Biochemist: The target is a fibronectin type III-like domain-containing protein from Rhizobium rhizogenes: MAYREGIYVGYRHHDKRDIAPLFPFGFGLSFTSFEWGEPKASSAVMGTDGVSVALTVTNTGERAGSDLVQLYVRPLGTSVDRPDKELRAFVKVRLDPGQSADVHLSVTPRDLSYFDVDAKAFIAPAGNYELLVAANTSEAHRAIPISLTKDYVAPVAK

The starting design is an 87-residue minibinder: MSKKKRRQLIYNLAYNGAIEGAADEGLSQDEALKRAFKALEIAEDILEGNPEIPKEKLKDKLRKALHPEIAKEVDKLLEEEEEEEKQ

Modelled complex:
């Protein structure tokens, strides 16, 4: 079978995090539950310094537990065959019952990039991206649009 | 798929798969990035060849660095690469 530039689409029709039916029933119920505040980025425009994303996480259950907050990058430009989304940041937060914490995730131009084999470099074209914030205990994403103002190119010596 | 596109995919799956595996293991983001760069280097050694290290040892190291589901995809792509090189 010949693959073309659509190999990510062909192999990854399903979001990896959208496989909850295969989890044992009660996986989240045997620990605790969490609620998320709305994620906010420090800027809708990313320059060379990147942006930060913050949200509040609350343990709304009756037991202490941990939640994994994940941030994926989704490019909205179309010139390169990339996966629909790529995991770039994550943080684990442990909370007692009723406890809340502010969670911070940093995103840089490197995090928007892919490795280009011809250039031997990480490349992120200037343009539009989405930051997708999700928990491993939830199938929902919260999308934050951002734009990168300048092409990012970081050669890897070889 | 073309050889160039297969190699491009192998590199990016190695990088992305190391990050996904580290996240599932509960490692820090800094540890995930270190694994991702290491996985990229191992993929380079496999694809460009390294006369000092057996290719099967490199494949084993790469597989252990990646999320298991992504490692399976990388293994299939590497097998395709090897079969085309024999022809």
């Amino acid at each position: 079978m010949a693959y073309r530039e659509g190999i990510y689409v062909g192999y990854r029709h399903h979001d990896k995090r959208d496989i909850a039916p295969l989890f044992p029933f009660g996986f989240g119920l045997s620990f605790t539950s969490f609620e998320w505040g709305e994620p906010k980025a420090s800027s809708a425009v990313m320059g060379t310094d990147g942006v930060s994303v913050a949200l509040t996480v609350t343990n709304t259950g009756e037991r202490a537990g941990s939640d994994l907050v994940q941030l994926y990058v989704r490019p909205l430009g179309t010139s390169v065959d990339r996966p629909d989304k790529e995991l770039r940041a994550f943080v684990k937060v442990r909370l007692d019952p009723g406890q809340s914490a502010d969670v911070h995730l940093s995103v840089t131009p490197r995090d928007l990039s892919y490795f280009d084999v011809d250039a031997k470099a990480f490349i992120a074209p200037a343009g539009n991206y989405e930051l997708l914030v999700a928990a491993n205990t939830s199938e929902a994403h919260r999308a934050i649009p951002i734009s990168l103002t300048k092409d990012y190119v970081a050669p890897v010596a070889k | 798929m073309s050889k160039k596109k297969r190699r491009q995919l192998i590199y990016n799956l190695a990088y992305n798969g190391a990050i996904e595996g580290a996240a599932d293991e509960g490692l820090s983001q800094d540890e995930a990035l270190k694994r991702a760069f290491k996985a990229l280097e191992i993929a380079e050694d496999i694809l460009e060849g390294n006369p000092e290290i057996p290719k099967e040892k490199l494949k084993d190291k790469l597989r252990k660095a990646l999320h298991p589901e992504i490692a399976k995809e990388v293994d299939k792509l590497l097998e395709e690469e090897e079969e085309e090189e024999k022809q």

Where do they meet?

Structural biologist: Every structure and outcome here is computed, not measured in an assay. Binder helices 1 and 2 lie against two target stretches, Glu86 to Phe90 and Tyr114 to Phe122. These present charged groups, exposed backbone and the rings of Phe90, Phe115 and Phe122.

Biochemist: Each round changes the baseline, the best binder so far. How does Ser28Phe affect recognition of the target?

Structural biologist: Predicted recognition suffers badly. The binder's loop residue Ser28 only grazes target Phe90, and with phenylalanine no reliable bound arrangement emerges. That slight contact doesn't explain the loss. The starting design remains the baseline.

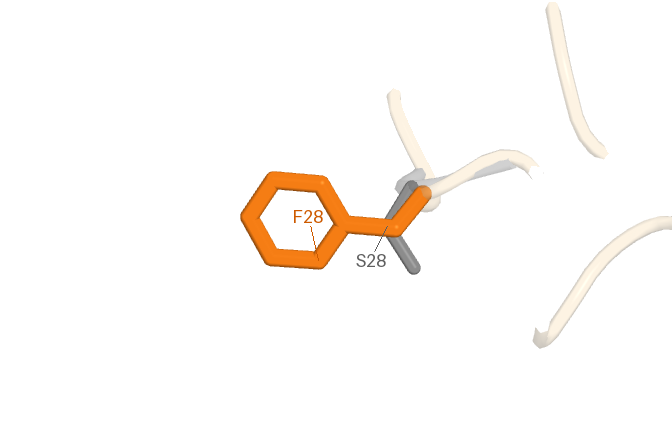
Ser28Phe is shown with the old side chain gray and the new one orange; target residues, blue in close-ups, are too distant to appear here. Throughout, dashed lines are the polar contacts of just the one model drawn; the description keeps to bonds found in a majority of the models.

Biochemist: Would Asn16Gln + Glu44Asp compromise the binder's hold?

Structural biologist: Yes, severely, by prediction, so neither is kept. Asn16 in helix 1 hydrogen-bonds to target Glu86 and Arg88; the longer glutamine bonds to the target's Leu87 backbone instead, and the binder shifts. In helix 2, the shorter Asp44 loses the salt bridge to target Lys120. Either loss could be responsible.

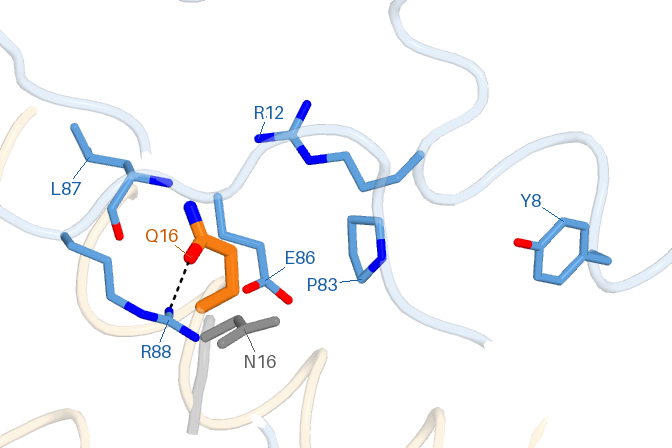
Asn16Gln is shown with target Glu86, Leu87 and Arg88.

Biochemist: Compared with the baseline, does Ser2Gln + Ala32Arg improve binding?

Structural biologist: No, predicted binding declines sharply, and the pair is dropped. Loop residue Ser2 has no lasting target contact, while Ala32 in helix 2 rests on target Phe90. The variant cannot be placed reliably. A long, charged arginine may not fit where a methyl group sits, though that change isn't isolated.

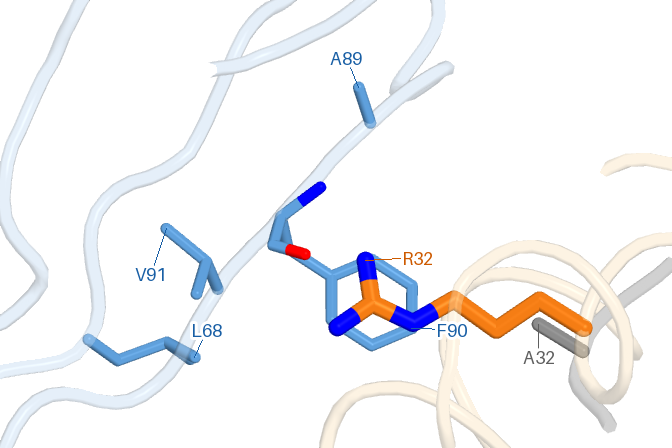
Ala32Arg, overlaid on the earlier design's pose, is shown near target Ala89, Phe90 and Val91.

Biochemist: What is your estimate for Gln29Leu + Phe37Leu: stronger, weaker or preserved binding?

Structural biologist: Stronger, by this prediction, and both helix 2 changes enter the baseline. Gln29 hydrogen-bonds to the target's Arg88 backbone and touches Ala89; leucine gives up that bond but covers both Ala89 and Phe90. Leu37 still meets target Phe122. The binder shifts, its Tyr15 reaching target Arg88 and its Asn12 losing a backbone bond to target Phe115. Better nonpolar packing at 29 is plausible, but the credit can't be divided.

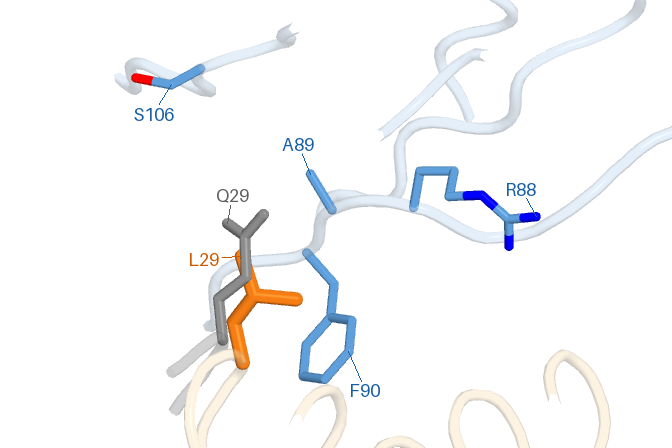
Gln29Leu is shown beside target Arg88, Ala89 and Phe90.

Biochemist: What does Lys5Arg do to recognition?

Structural biologist: Modelled recognition looks essentially the same, so the baseline stands. Lys5 in helix 1 only brushes target Asp81, whereas arginine forms a salt bridge with it. Perhaps the cost of shedding water offsets the attraction.

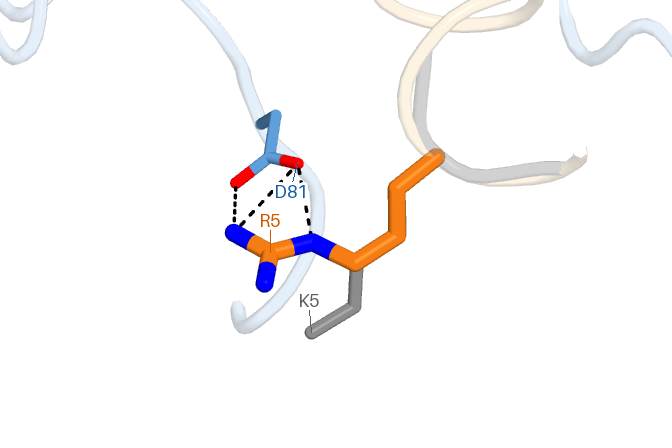
Lys5Arg is shown with target Asp81, the old binder overlaid on the new pose.

Biochemist: Is Asn16Asp + Leu29Met likely to loosen the hold?

Structural biologist: Yes, the predicted hold is far weaker, and both are discarded. In the baseline, Asn16 bonds to target Glu86 and Arg88, and Leu29 covers target Ala89 and Phe90. The variant has no dependable placement. Aspartate would lose the amide's hydrogen-bond donor and could repel Glu86, although the flexible methionine may contribute.

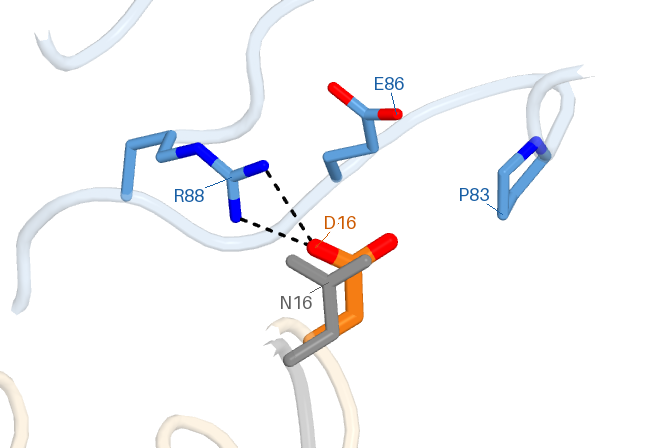
Asn16Asp is shown with target Pro83, Glu86 and Arg88.

Biochemist: Does Lys5Arg + Asp24Glu + Leu40Phe bind better than the baseline?

Structural biologist: Yes, computed binding improves, and all three carry forward. Leu40 in helix 2 touches target Phe115 and Phe122; the larger phenylalanine also reaches Val156. Arg5 pairs with target Asp81, while position 24 in helix 1 has no consistent contact either way. As the binder shifts, its Asn12 regains the bond to target Phe115, but its Tyr15, Leu37 and Glu44 release target Arg88, Phe122 and Lys120, respectively. Since Lys5Arg alone is neutral, aromatic packing is a likely, unproven explanation.

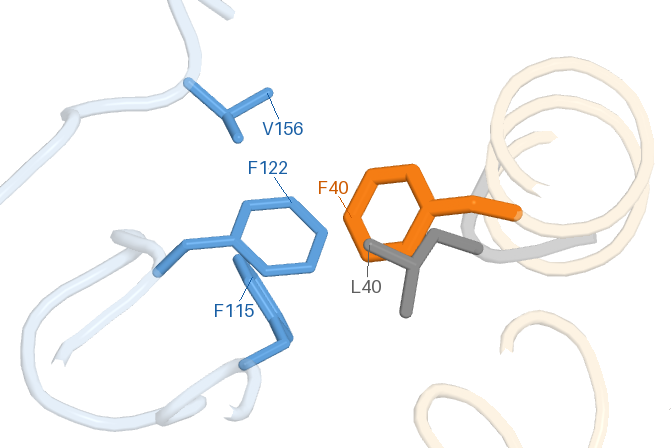
Leu40Phe is shown among target Phe115, Phe122 and Val156.

Biochemist: Would you expect Tyr15Glu to strengthen, weaken or preserve binding?

Structural biologist: It weakens it greatly, by prediction, so tyrosine stays. Its ring, on helix 1, lies against target Phe122. Glutamate trades that for a salt bridge to target Arg110, and the binder moves. The charge pair apparently cannot replace the ring's packing.

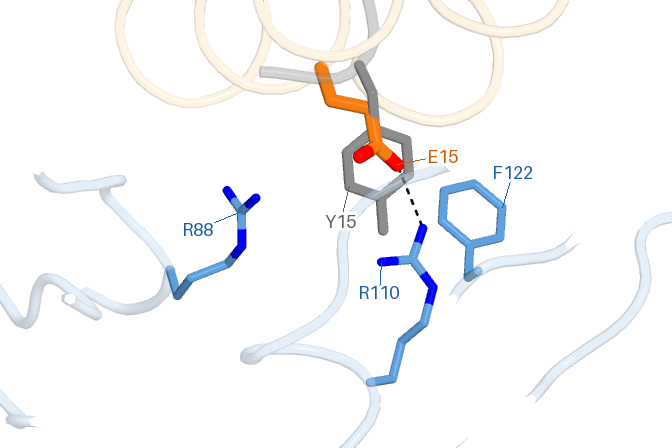
Tyr15Glu is shown with target Arg88, Arg110 and Phe122.

Biochemist: How does recognition respond to Arg5Val + Tyr15Trp + Leu27Tyr?

Structural biologist: It is predicted to suffer heavily, and none is retained. Valine cannot make Arg5's salt bridge to target Asp81, tryptophan adds bulk where Tyr15 meets target Phe122, and tyrosine enlarges a loop residue that just skims target Phe90. With no trustworthy complex, the cause stays unresolved.

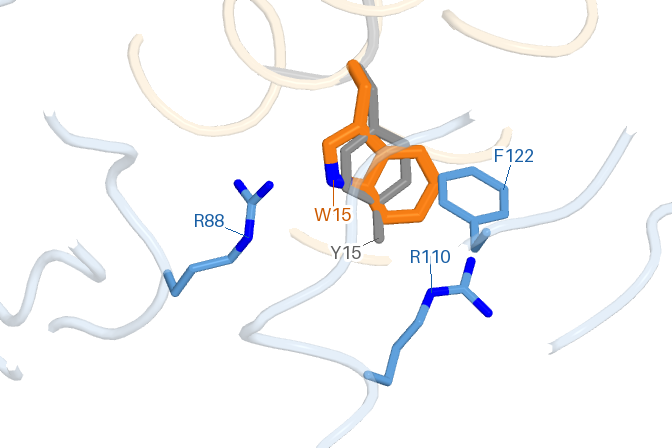
Tyr15Trp, overlaid on the earlier design's pose, is shown near target Arg88, Arg110 and Phe122.

Biochemist: Would Leu37Glu compromise the hold?

Structural biologist: Unlikely; the hold is predicted to tighten, making this the baseline. Leu37 in helix 2 no longer has a stable target partner, and glutamate gains a salt bridge to target Arg110. Glu15 reaches that same arginine, but here no packing is sacrificed, which probably explains the difference.

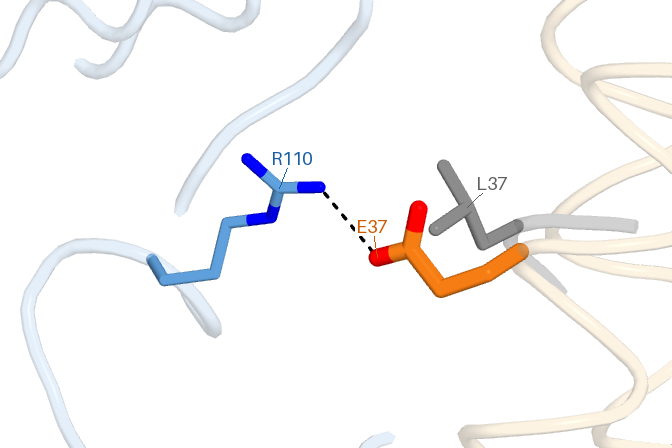
Leu37Glu is shown beside target Arg110.

Biochemist: Against that baseline, is binding improved with Lys4Tyr?

Structural biologist: No, modelled binding falls steeply, so lysine stays. Both side chains, on helix 1, lean on target Val117 and Asp118, but only lysine forms a salt bridge with Asp118. The positive charge seems to be what counts.

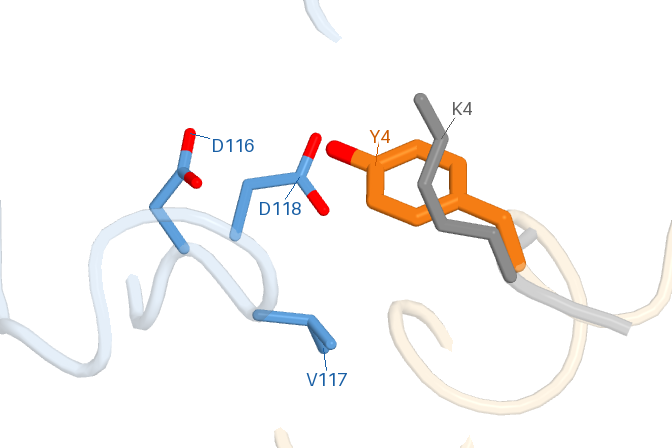
Lys4Tyr is shown with target Asp116, Val117 and Asp118.

Biochemist: What is your best estimate of binding with Arg5Lys + Asn16Gln?

Structural biologist: Weaker, as computed, leaving the baseline unchanged. Lys5 maintains the salt bridge to target Asp81. In a shifted pose, Gln16 touches target Tyr11 and still bonds to Arg88, but loses the hydrogen bond to Glu86. Both glutamine variants lack that bond, suggesting asparagine's length fits better, though neither isolates the change.

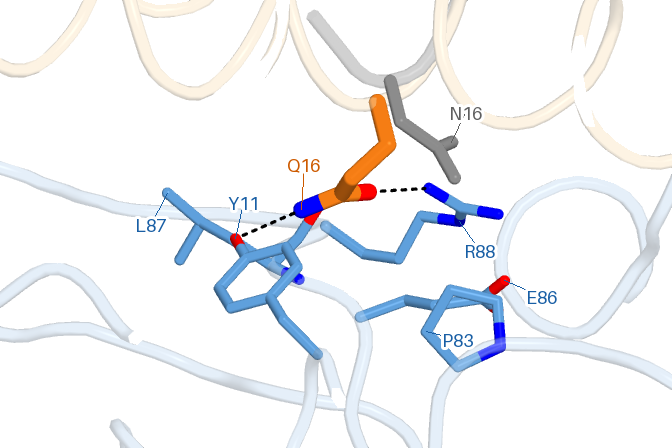
Asn16Gln is shown with target Tyr11, Glu86 and Arg88.

Biochemist: What effect does Asn12Leu + Leu13Ala have on recognition?

Structural biologist: Predicted recognition is far poorer, so both helix 1 changes are dropped. Asn12 sits against target Phe115 and hydrogen-bonds to its backbone, which leucine's side chain cannot do. Leu13 has no regular target contact but might support the binder's fold. The variant finds no convincing position on the target.

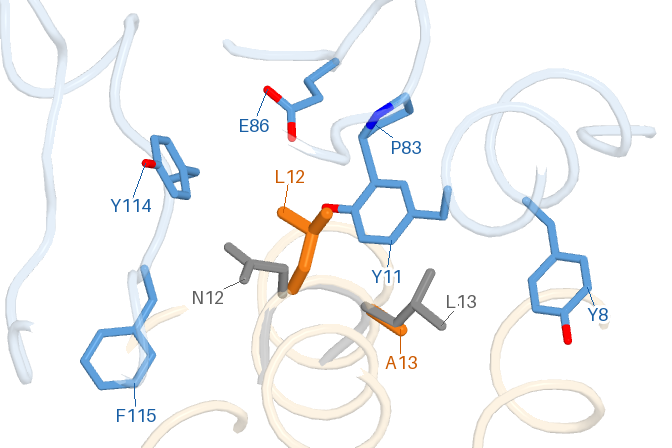
Asn12Leu + Leu13Ala, overlaid on the earlier design's pose, is shown near target Glu86, Tyr114 and Phe115.

Biochemist: Might Leu9Ile + Phe40Ala compromise the hold?

Structural biologist: Yes, a large loss is expected, and the baseline stands. Alanine loses all of Phe40's contacts with target Phe115, Phe122 and Val156. The binder shifts, and its Asn12 lets go of Phe115 too. Position 9 in helix 1 merely gains a faint touch on target Asp81, so the missing ring is the likelier cause.

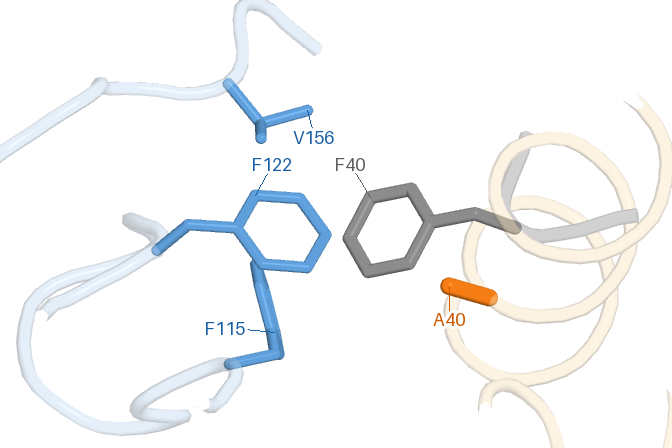
Phe40Ala is shown among target Phe115, Phe122 and Val156.

Biochemist: Does the His67Gln version improve on the baseline?

Structural biologist: No, predicted binding is on a par, so histidine remains. This loop residue makes no persistent target contact, and glutamine only brushes target Tyr11. Although the pose shifts, the position seems peripheral.

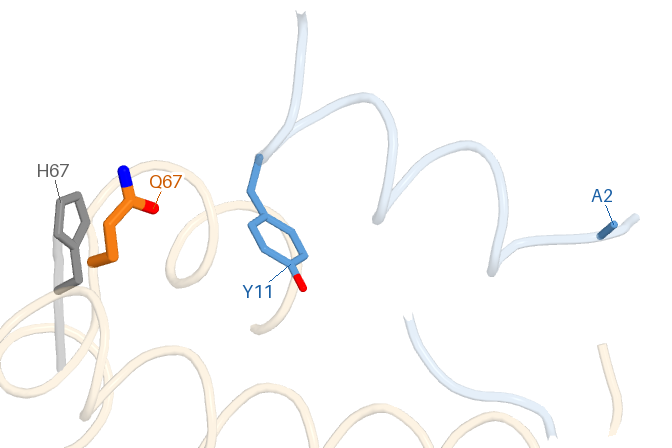
His67Gln is shown with target Ala2 and Tyr11.

Biochemist: Does Asn12Glu strengthen, weaken or preserve binding?

Structural biologist: It weakens it drastically, by this prediction, and is not kept. Asn12 bonds to the target's Phe115 backbone, while the glutamate variant cannot be positioned with any certainty. Like leucine, charged glutamate lacks a side-chain hydrogen-bond donor, so a short amide probably suits this spot.

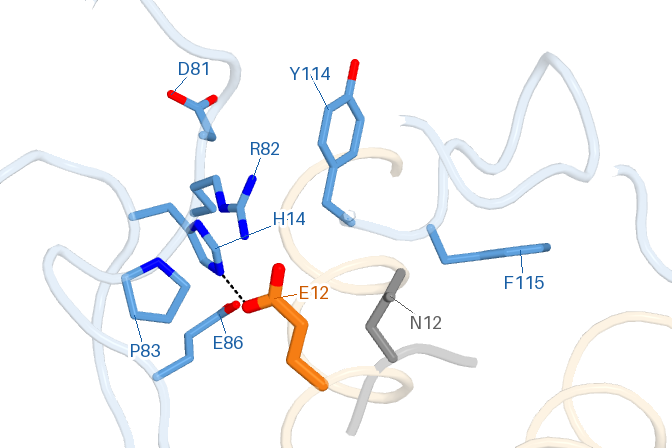
Asn12Glu is shown near target Asp81, Glu86, Tyr114 and Phe115.

Biochemist: Which design is best overall?

Structural biologist: The one carrying Lys5Arg + Asp24Glu + Gln29Leu + Phe37Glu + Leu40Phe, with position 37 passing through leucine. Its interface is confidently modelled, and it is predicted to bind far better than the start: MSKKRRRQLIYNLAYNGAIEGAAEEGLSLDEALKRAEKAFEIAEDILEGNPEIPKEKLKDKLRKALHPEIAKEVDKLLEEEEEEEKQ

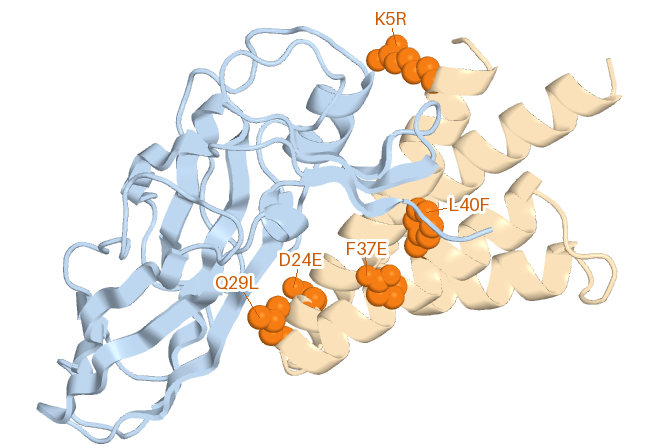
The final complex shows the target in pale blue and the binder in pale orange, with side chains that differ from the start as orange spheres.

Biochemist: What does this target want from a binder?

Structural biologist: The predictions favor amides along helix 1: Gln8 bonding to the backbone of target Phe115 and Val117, Asn12 to that of Phe115, and Asn16 to target Glu86 and Arg88. They also favor aromatic binder residues, Tyr11, Tyr15 and Phe40, around target Phe115 and Phe122. Nonpolar Ile19 covers target Leu87, while binder Ala23, Leu29 and Ala32 surround target Phe90. Binder positions 8, 11, 19 and 23 are never varied, so their roles rest on contacts alone.

Complementary charges complete the interface, especially binder Lys4 with target Asp118 and binder Glu37 with target Arg110. Binder Glu20 also pairs with target Arg4, while the bridge from binder Arg5 to target Asp81 adds little by itself.

The predictions argue against replacing either asparagine, removing the charge at 4, adding bulk at 28 or 32, or shrinking 40, though several of those warnings come from combined changes. They also disfavor giving up ring packing at 15 to gain a salt bridge.